Side-chain edits in a minibinder against a DnaA C-terminal domain protein

The target was a Chryseobacterium protein containing the C-terminal domain of the chromosomal replication initiator DnaA, with the sequence: MSDKSSVLKKVKKIVSTEVGITGAELVSQCRKQEFVYARMIFTCICNKRFGITQKEIAEYLKLKQPMISLYLSNTVKDLQHNERFRRKYNACYDRLNKLEEFHDKIEARNRILSK

The starting design was an 85-residue minibinder: EEDDDDDDDDAIIDRLFPRADRTLREIEQKLERLERRGRGQSRGRRAEIRELRRMALALMQEFSAFFDAAEDREGRRRARRRRHD

The site considered here comprised helical target residues from K9 to E18, the G20–T22 loop with nearby A24, and a helical stretch from R95 to S114. Nothing was measured in a laboratory: every structure and outcome was computed. The starting design, which had no reliable placement on the target, served as the first running best.

1. D14->T/L24->F removed a charge and enlarged a hydrophobic side chain in the binder's first helix. Neither original residue had assignable contacts. The predicted interface was less stable than that of the running best, and the edits were dropped. The variant also lacked a dependable pose, so no contact could explain the decline.

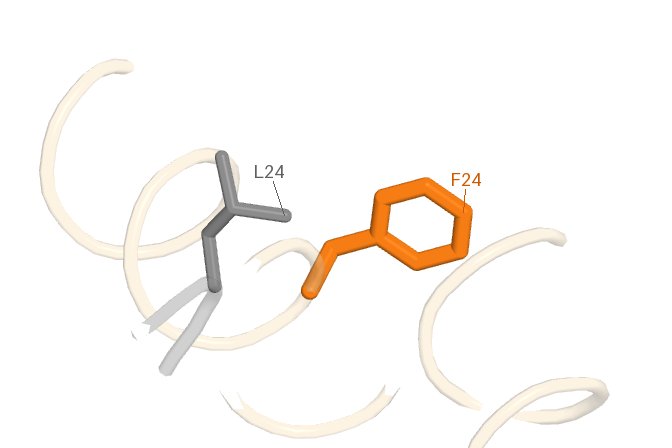
L24->F, with the old binder laid onto the new pose and no target residue near enough to draw; close-ups show old side chains in gray, new ones in orange and target residues in blue. Throughout, dashed lines are the polar contacts of just the one model drawn; the text goes by what most predictions agree on, which may be fewer bonds.

2. I12->A/R73->L shortened a side chain in the first helix and removed a positive charge from the second, again with no established contacts. This pair worsened predicted binding and was discarded. The binder still had no trustworthy placement, leaving the cause unknown.

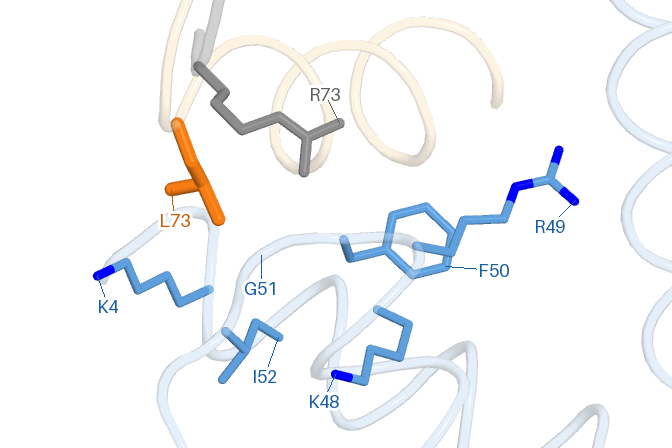
R73->L, with target residues K4 and K48 to I52.

3. D6->R/D10->R reversed two charges in the binder's acidic N-terminal stretch, where neither aspartate had a defined partner. Modelled binding increased greatly, and this variant became the running best. A credible pose appeared: binder R6 hydrogen-bonded to the backbone of target G20 and rested against I21 and T22, while binder R10 grazed target T17 and E18. Less negative charge near E18 plausibly helped, although neither edit was tested alone.

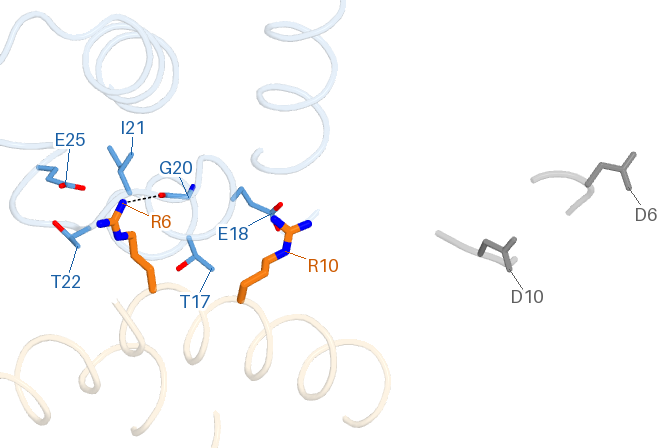
D6->R/D10->R near target T17, E18 and G20 to T22, with the old binder laid onto the new pose.

4. A56->L/M60->Q altered the second helix, where binder A56 had just reached target N110 and M60 had leaned on target I106. The variant was predicted to bind better and became the running best. L56 packed against target I106, R109 and N110, and Q60 kept the I106 contact, while binder R6 lost target T22. The leucine probably filled space that alanine had left open, but its contribution was not separated from the glutamine's.

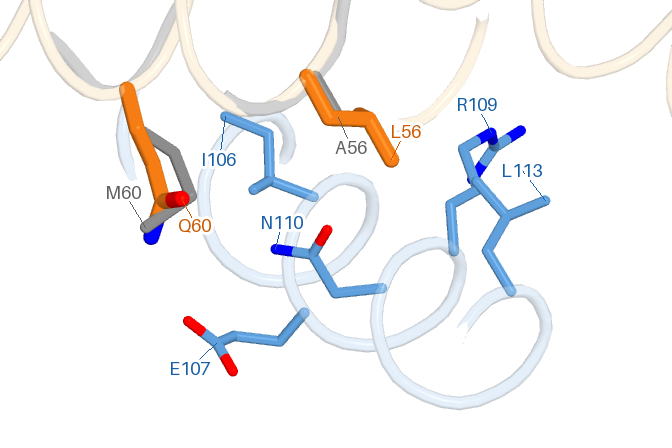
A56->L/M60->Q, with target I106, E107, R109, N110 and L113.

5. R10->Y/I27->D changed two residues of the first helix. In the running best, binder R10 lay against target E18, forming a salt bridge and a hydrogen bond to its backbone, and I27 packed against target R109. Predicted affinity fell sharply, no reliable pose remained, and the edits were rejected. Tyrosine could not supply the salt bridge, and aspartate offered little nonpolar surface, so either loss might have been responsible.

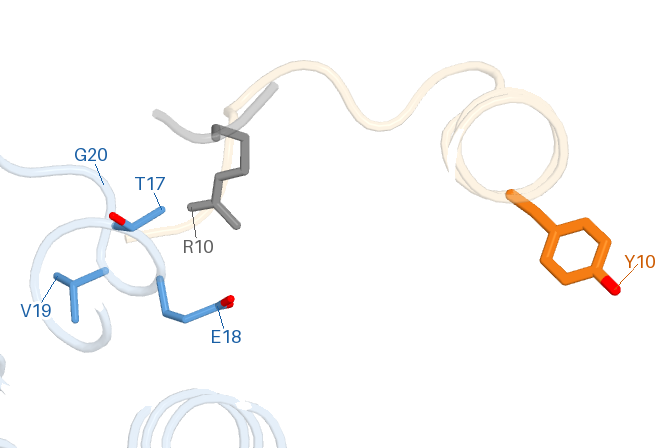
R10->Y near target T17 to G20, with the variant laid onto the earlier design's pose.

6. A20->L/L59->Q replaced binder residues that had touched target F102 and I106, respectively. The computed verdict was a severely impaired binder, which was not kept. L20 still met F102, but Q59 held no lasting contact, and binder I27 left target R109. Binder D21 gained a salt bridge to target K105 and moved away from the like-charged E101, evidently without compensating. Lost hydrophobic cover on I106 or crowding at F102 could have caused the decline.

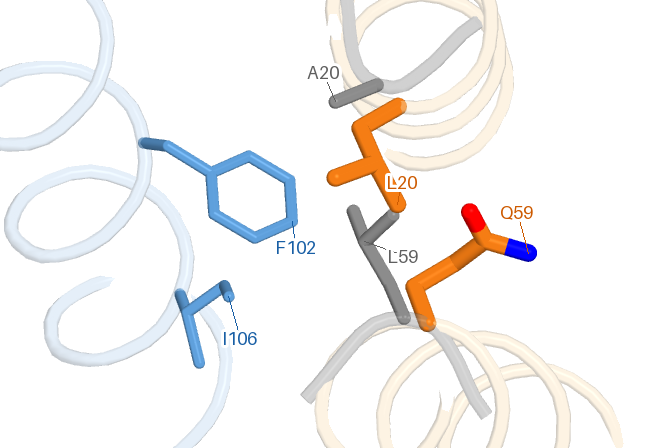
A20->L/L59->Q, with target F102 and I106.

7. E28->D/A69->E shortened an acid that had packed and formed a salt bridge with target R109, and replaced an alanine that had brushed target K13. The modelled interface was about as stable as before, so the running best stood. D28 kept the salt bridge without the packing, and E69 formed another with K13. Binder L24 lost target I106, and binder I27 lost R109. The added charge pair may have offset the lost packing, or both may have mattered little.

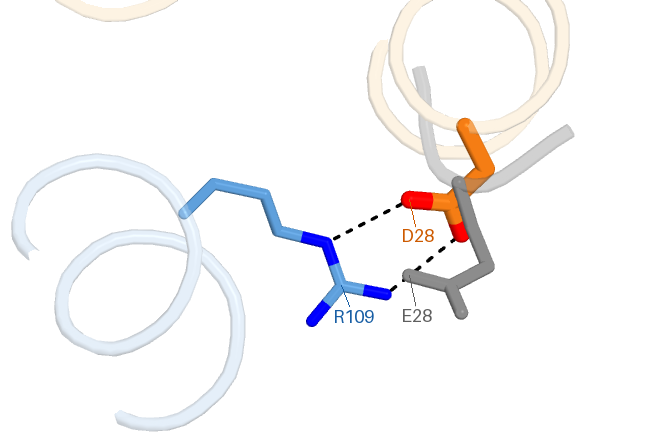
E28->D beside target R109.

8. F17->Y/E74->D added a hydroxyl to a binder ring nestled among target R95, K98, L99 and F102, and shortened an acid at the edge of target A24. These edits left predicted binding essentially alone and were not retained. Y17 hydrogen-bonded to the R95 backbone but lost L99, D74 skimmed target G23 and A24, and binder I49 lost target L113. The pocket apparently accepted either aromatic ring.

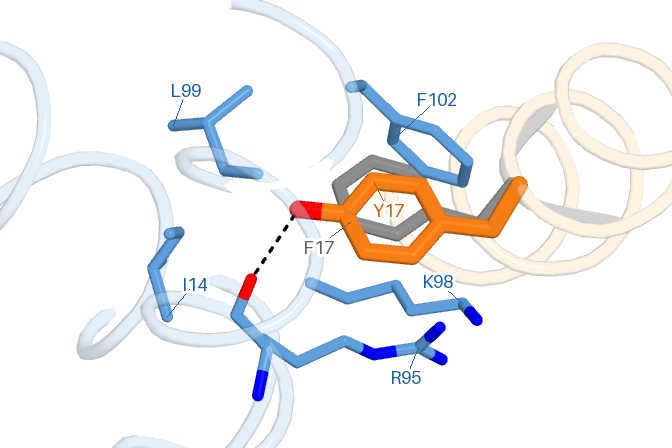
F17->Y, with target I14, R95, K98, L99 and F102.

9. E28->D/R53->Q again shortened the partner of target R109, and replaced an arginine that had lain against target L113 and hydrogen-bonded to its backbone. Modelled binding was largely unaffected, and the running best remained. Q53 kept the packing without the hydrogen bond, suggesting that this bond was dispensable. As in variant 7, D28 preserved the salt bridge while binder L24 and I27 lost target I106 and R109, respectively.

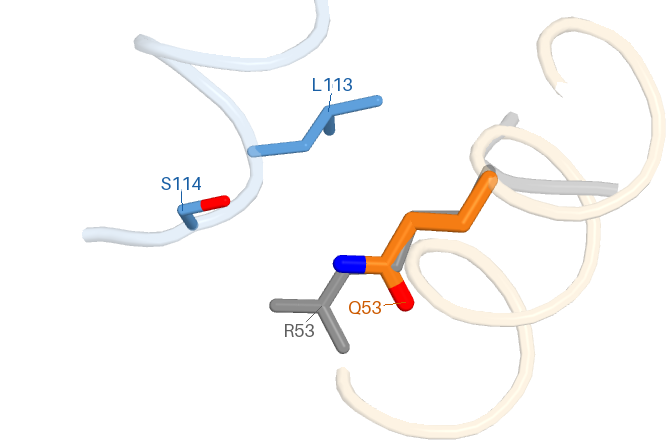
R53->Q, with target L113 and S114.

10. F66->A/E71->N trimmed second-helix residues that had packed against target K13 and K9, respectively. The variant was predicted to bind much worse and was set aside. The pose shifted, A66 scarcely reached K13, and N71 had no stable partner. Binder F67 also lost target K10, and binder L24 lost target I106. The ring and the glutamate may have steadied this end of the interface against the long lysine side chains, though their roles were not separated.

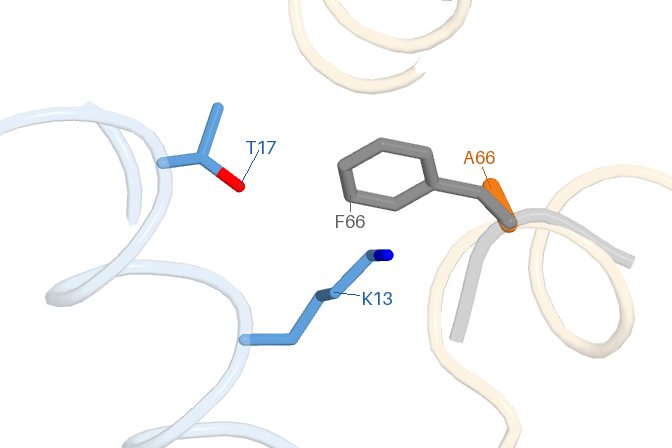
F66->A, with target K13 and T17.

11. I49->T/R73->Y changed one binder residue that had touched target L113 and another with no persistent contact. Predicted affinity hardly moved, and neither edit was adopted. T49 still met L113, presumably because threonine retained a branched shape and a methyl group. Y73, like the arginine, found no lasting partner.

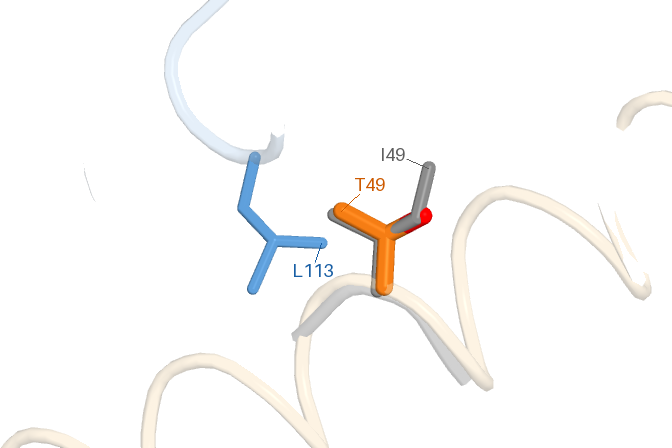
I49->T beside target L113.

12. I13->F/L24->E enlarged a binder residue that had rested on target R95, and put a charge in place of a leucine lying across target F102, K105 and I106. The computed verdict was a greatly weakened binder without a credible pose, and the edits were dropped. A carboxylate against F102 and I106 would probably be costly, even with K105 nearby. The rigid ring at position 13 might also have fitted poorly.

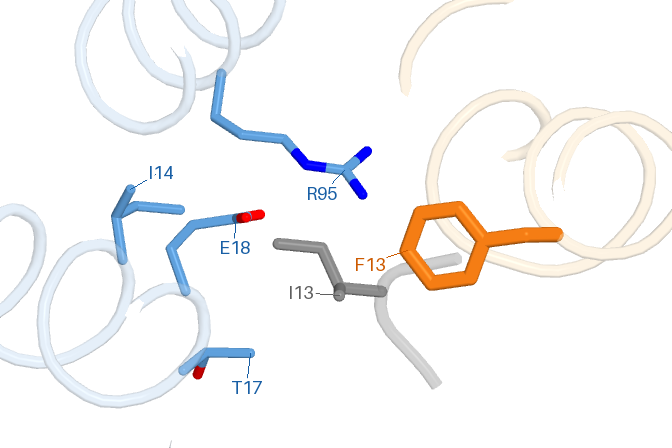
I13->F near target I14, T17, E18 and R95, with the variant laid onto the earlier design's pose.

13. D68->Y/A69->S replaced binder residues that had only grazed target K9 and K13, respectively. The predicted interface was roughly as stable as before, and the running best was unchanged. Y68 packed against K9 and hydrogen-bonded to target S6, binder D72 gained a salt bridge to K9, and S69 made no steady contact. The additions brought no clear benefit, perhaps because they lay at the rim, where water competes for polar groups.

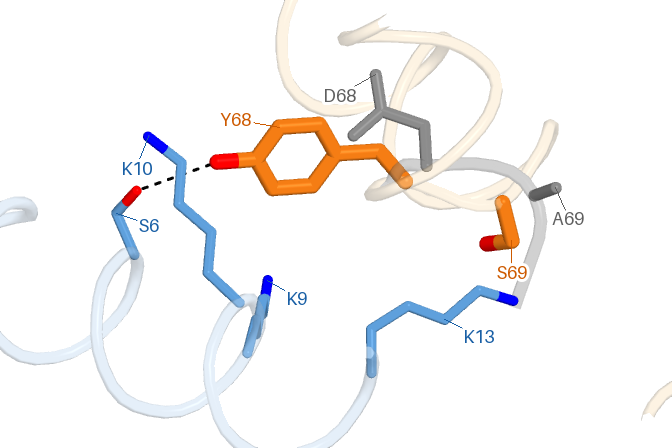
D68->Y/A69->S, with target S6, K9, K10 and K13.

14. E28->Q/E74->D neutralized the salt-bridge partner of target R109 and shortened the acid that had brushed target A24. The pair made little difference to predicted binding and was not carried forward. Q28 packed against R109 and hydrogen-bonded to it, while D74 remained marginal. A neutral polar partner therefore seemed sufficient for this arginine.

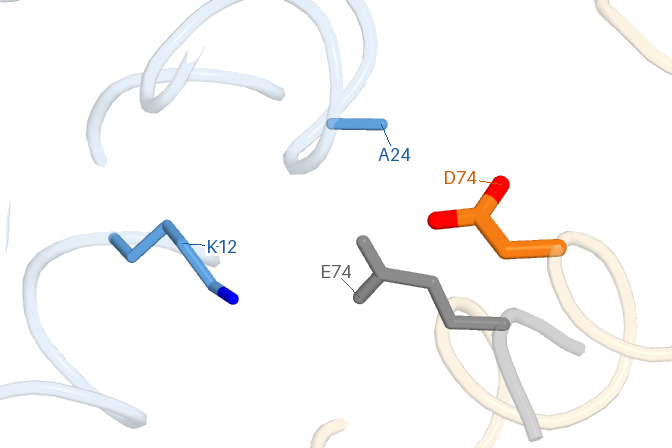
E74->D, with target K12 and A24.

15. L24->M/F66->R replaced the leucine on target F102, K105 and I106 and the ring on target K13. Modelled binding decreased steeply, and the variant was rejected. The pose shifted and neither new residue held a contact, while binder R6 and I27 lost target G20 and R109, respectively. Arginine may have been repelled by K13, or flexible methionine may have seated less well than leucine. As in variant 10, loss of the ring accompanied a displaced binder, but another edit was also present.

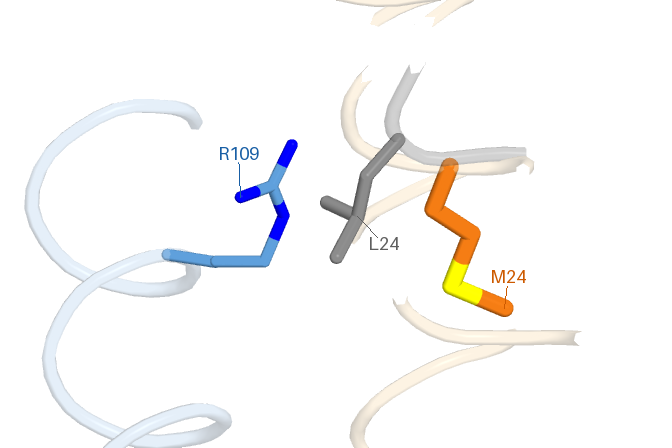
L24->M near target R109, with the old binder laid onto the new pose.

16. E28->W/E74->Q placed a bulky ring where glutamate had paired with target R109, and neutralized the residue bordering target A24. The variant was predicted to bind far worse, lacked a dependable pose and was discarded. Because aspartate and glutamine had been tolerated at position 28, tryptophan's bulk was a likelier cause than the missing charge there. An effect of Q74 could not be excluded.

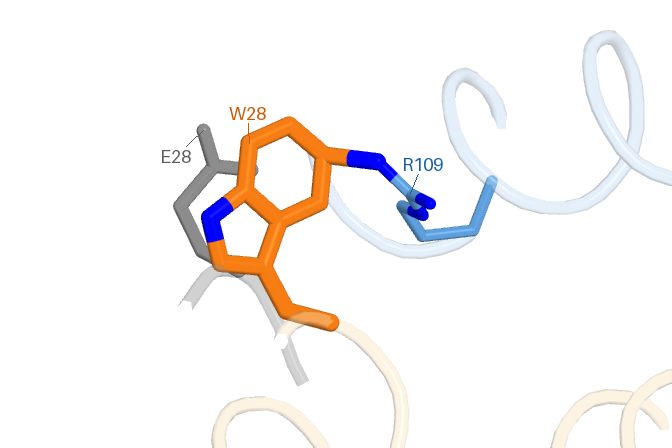
E28->W beside target R109.

17. D3->E/I13->M lengthened a loop residue with no regular target contact and replaced the isoleucine on target R95. Predicted affinity stayed about level, and the running best was kept. E3 remained unengaged, while M13 reached target T17 and E18 as well as R95. The position apparently accommodated a flexible nonpolar chain, but the wider contact gave no evident gain.

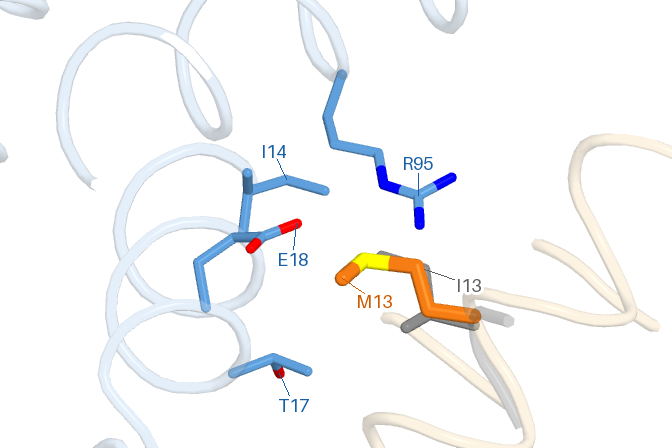
I13->M, with target I14, T17, E18 and R95.

The best design overall was variant 4, carrying D6->R/D10->R/A56->L/M60->Q. It had a confidently modelled interface and was predicted to bind far better than the start. Its sequence was: EEDDDRDDDRAIIDRLFPRADRTLREIEQKLERLERRGRGQSRGRRAEIRELRRMLLALQQEFSAFFDAAEDREGRRRARRRRHD

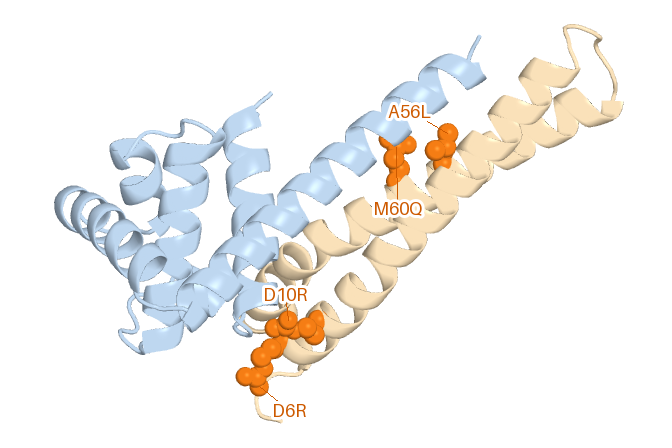
The final complex, with the target in pale blue, the binder in pale orange and side chains that differ from the start as orange spheres.

The predictions favored a binder whose two helices covered target L99, F102, I106 and L113 with largely nonpolar side chains. Binder F17, A20, L24, L56, L59 and F63 formed the center, with L31, I49 and L52 extending it to L113. Position 17 accepted either phenylalanine or tyrosine, and the preferred design had leucine rather than alanine at 56. Binder F66 and F67 lay against target K13, with F67 also reaching K10, I14 and L99.

Around this core, the predictions favored arginines at binder positions 6 and 10, facing target G20 and E18, and a modestly sized acid or amide at 28, facing target R109. Binder D9, D14 and D21 formed salt bridges with target K13, R95 and K98, respectively, though their value was not isolated. Extra contacts from positions 13, 68 and 69 brought no clear gain.

The changes to avoid, each inferred from paired edits, were acids at binder positions 24 or 27, a polar residue at 59, added bulk at 20 or 28, and loss of R10, L24 or F66.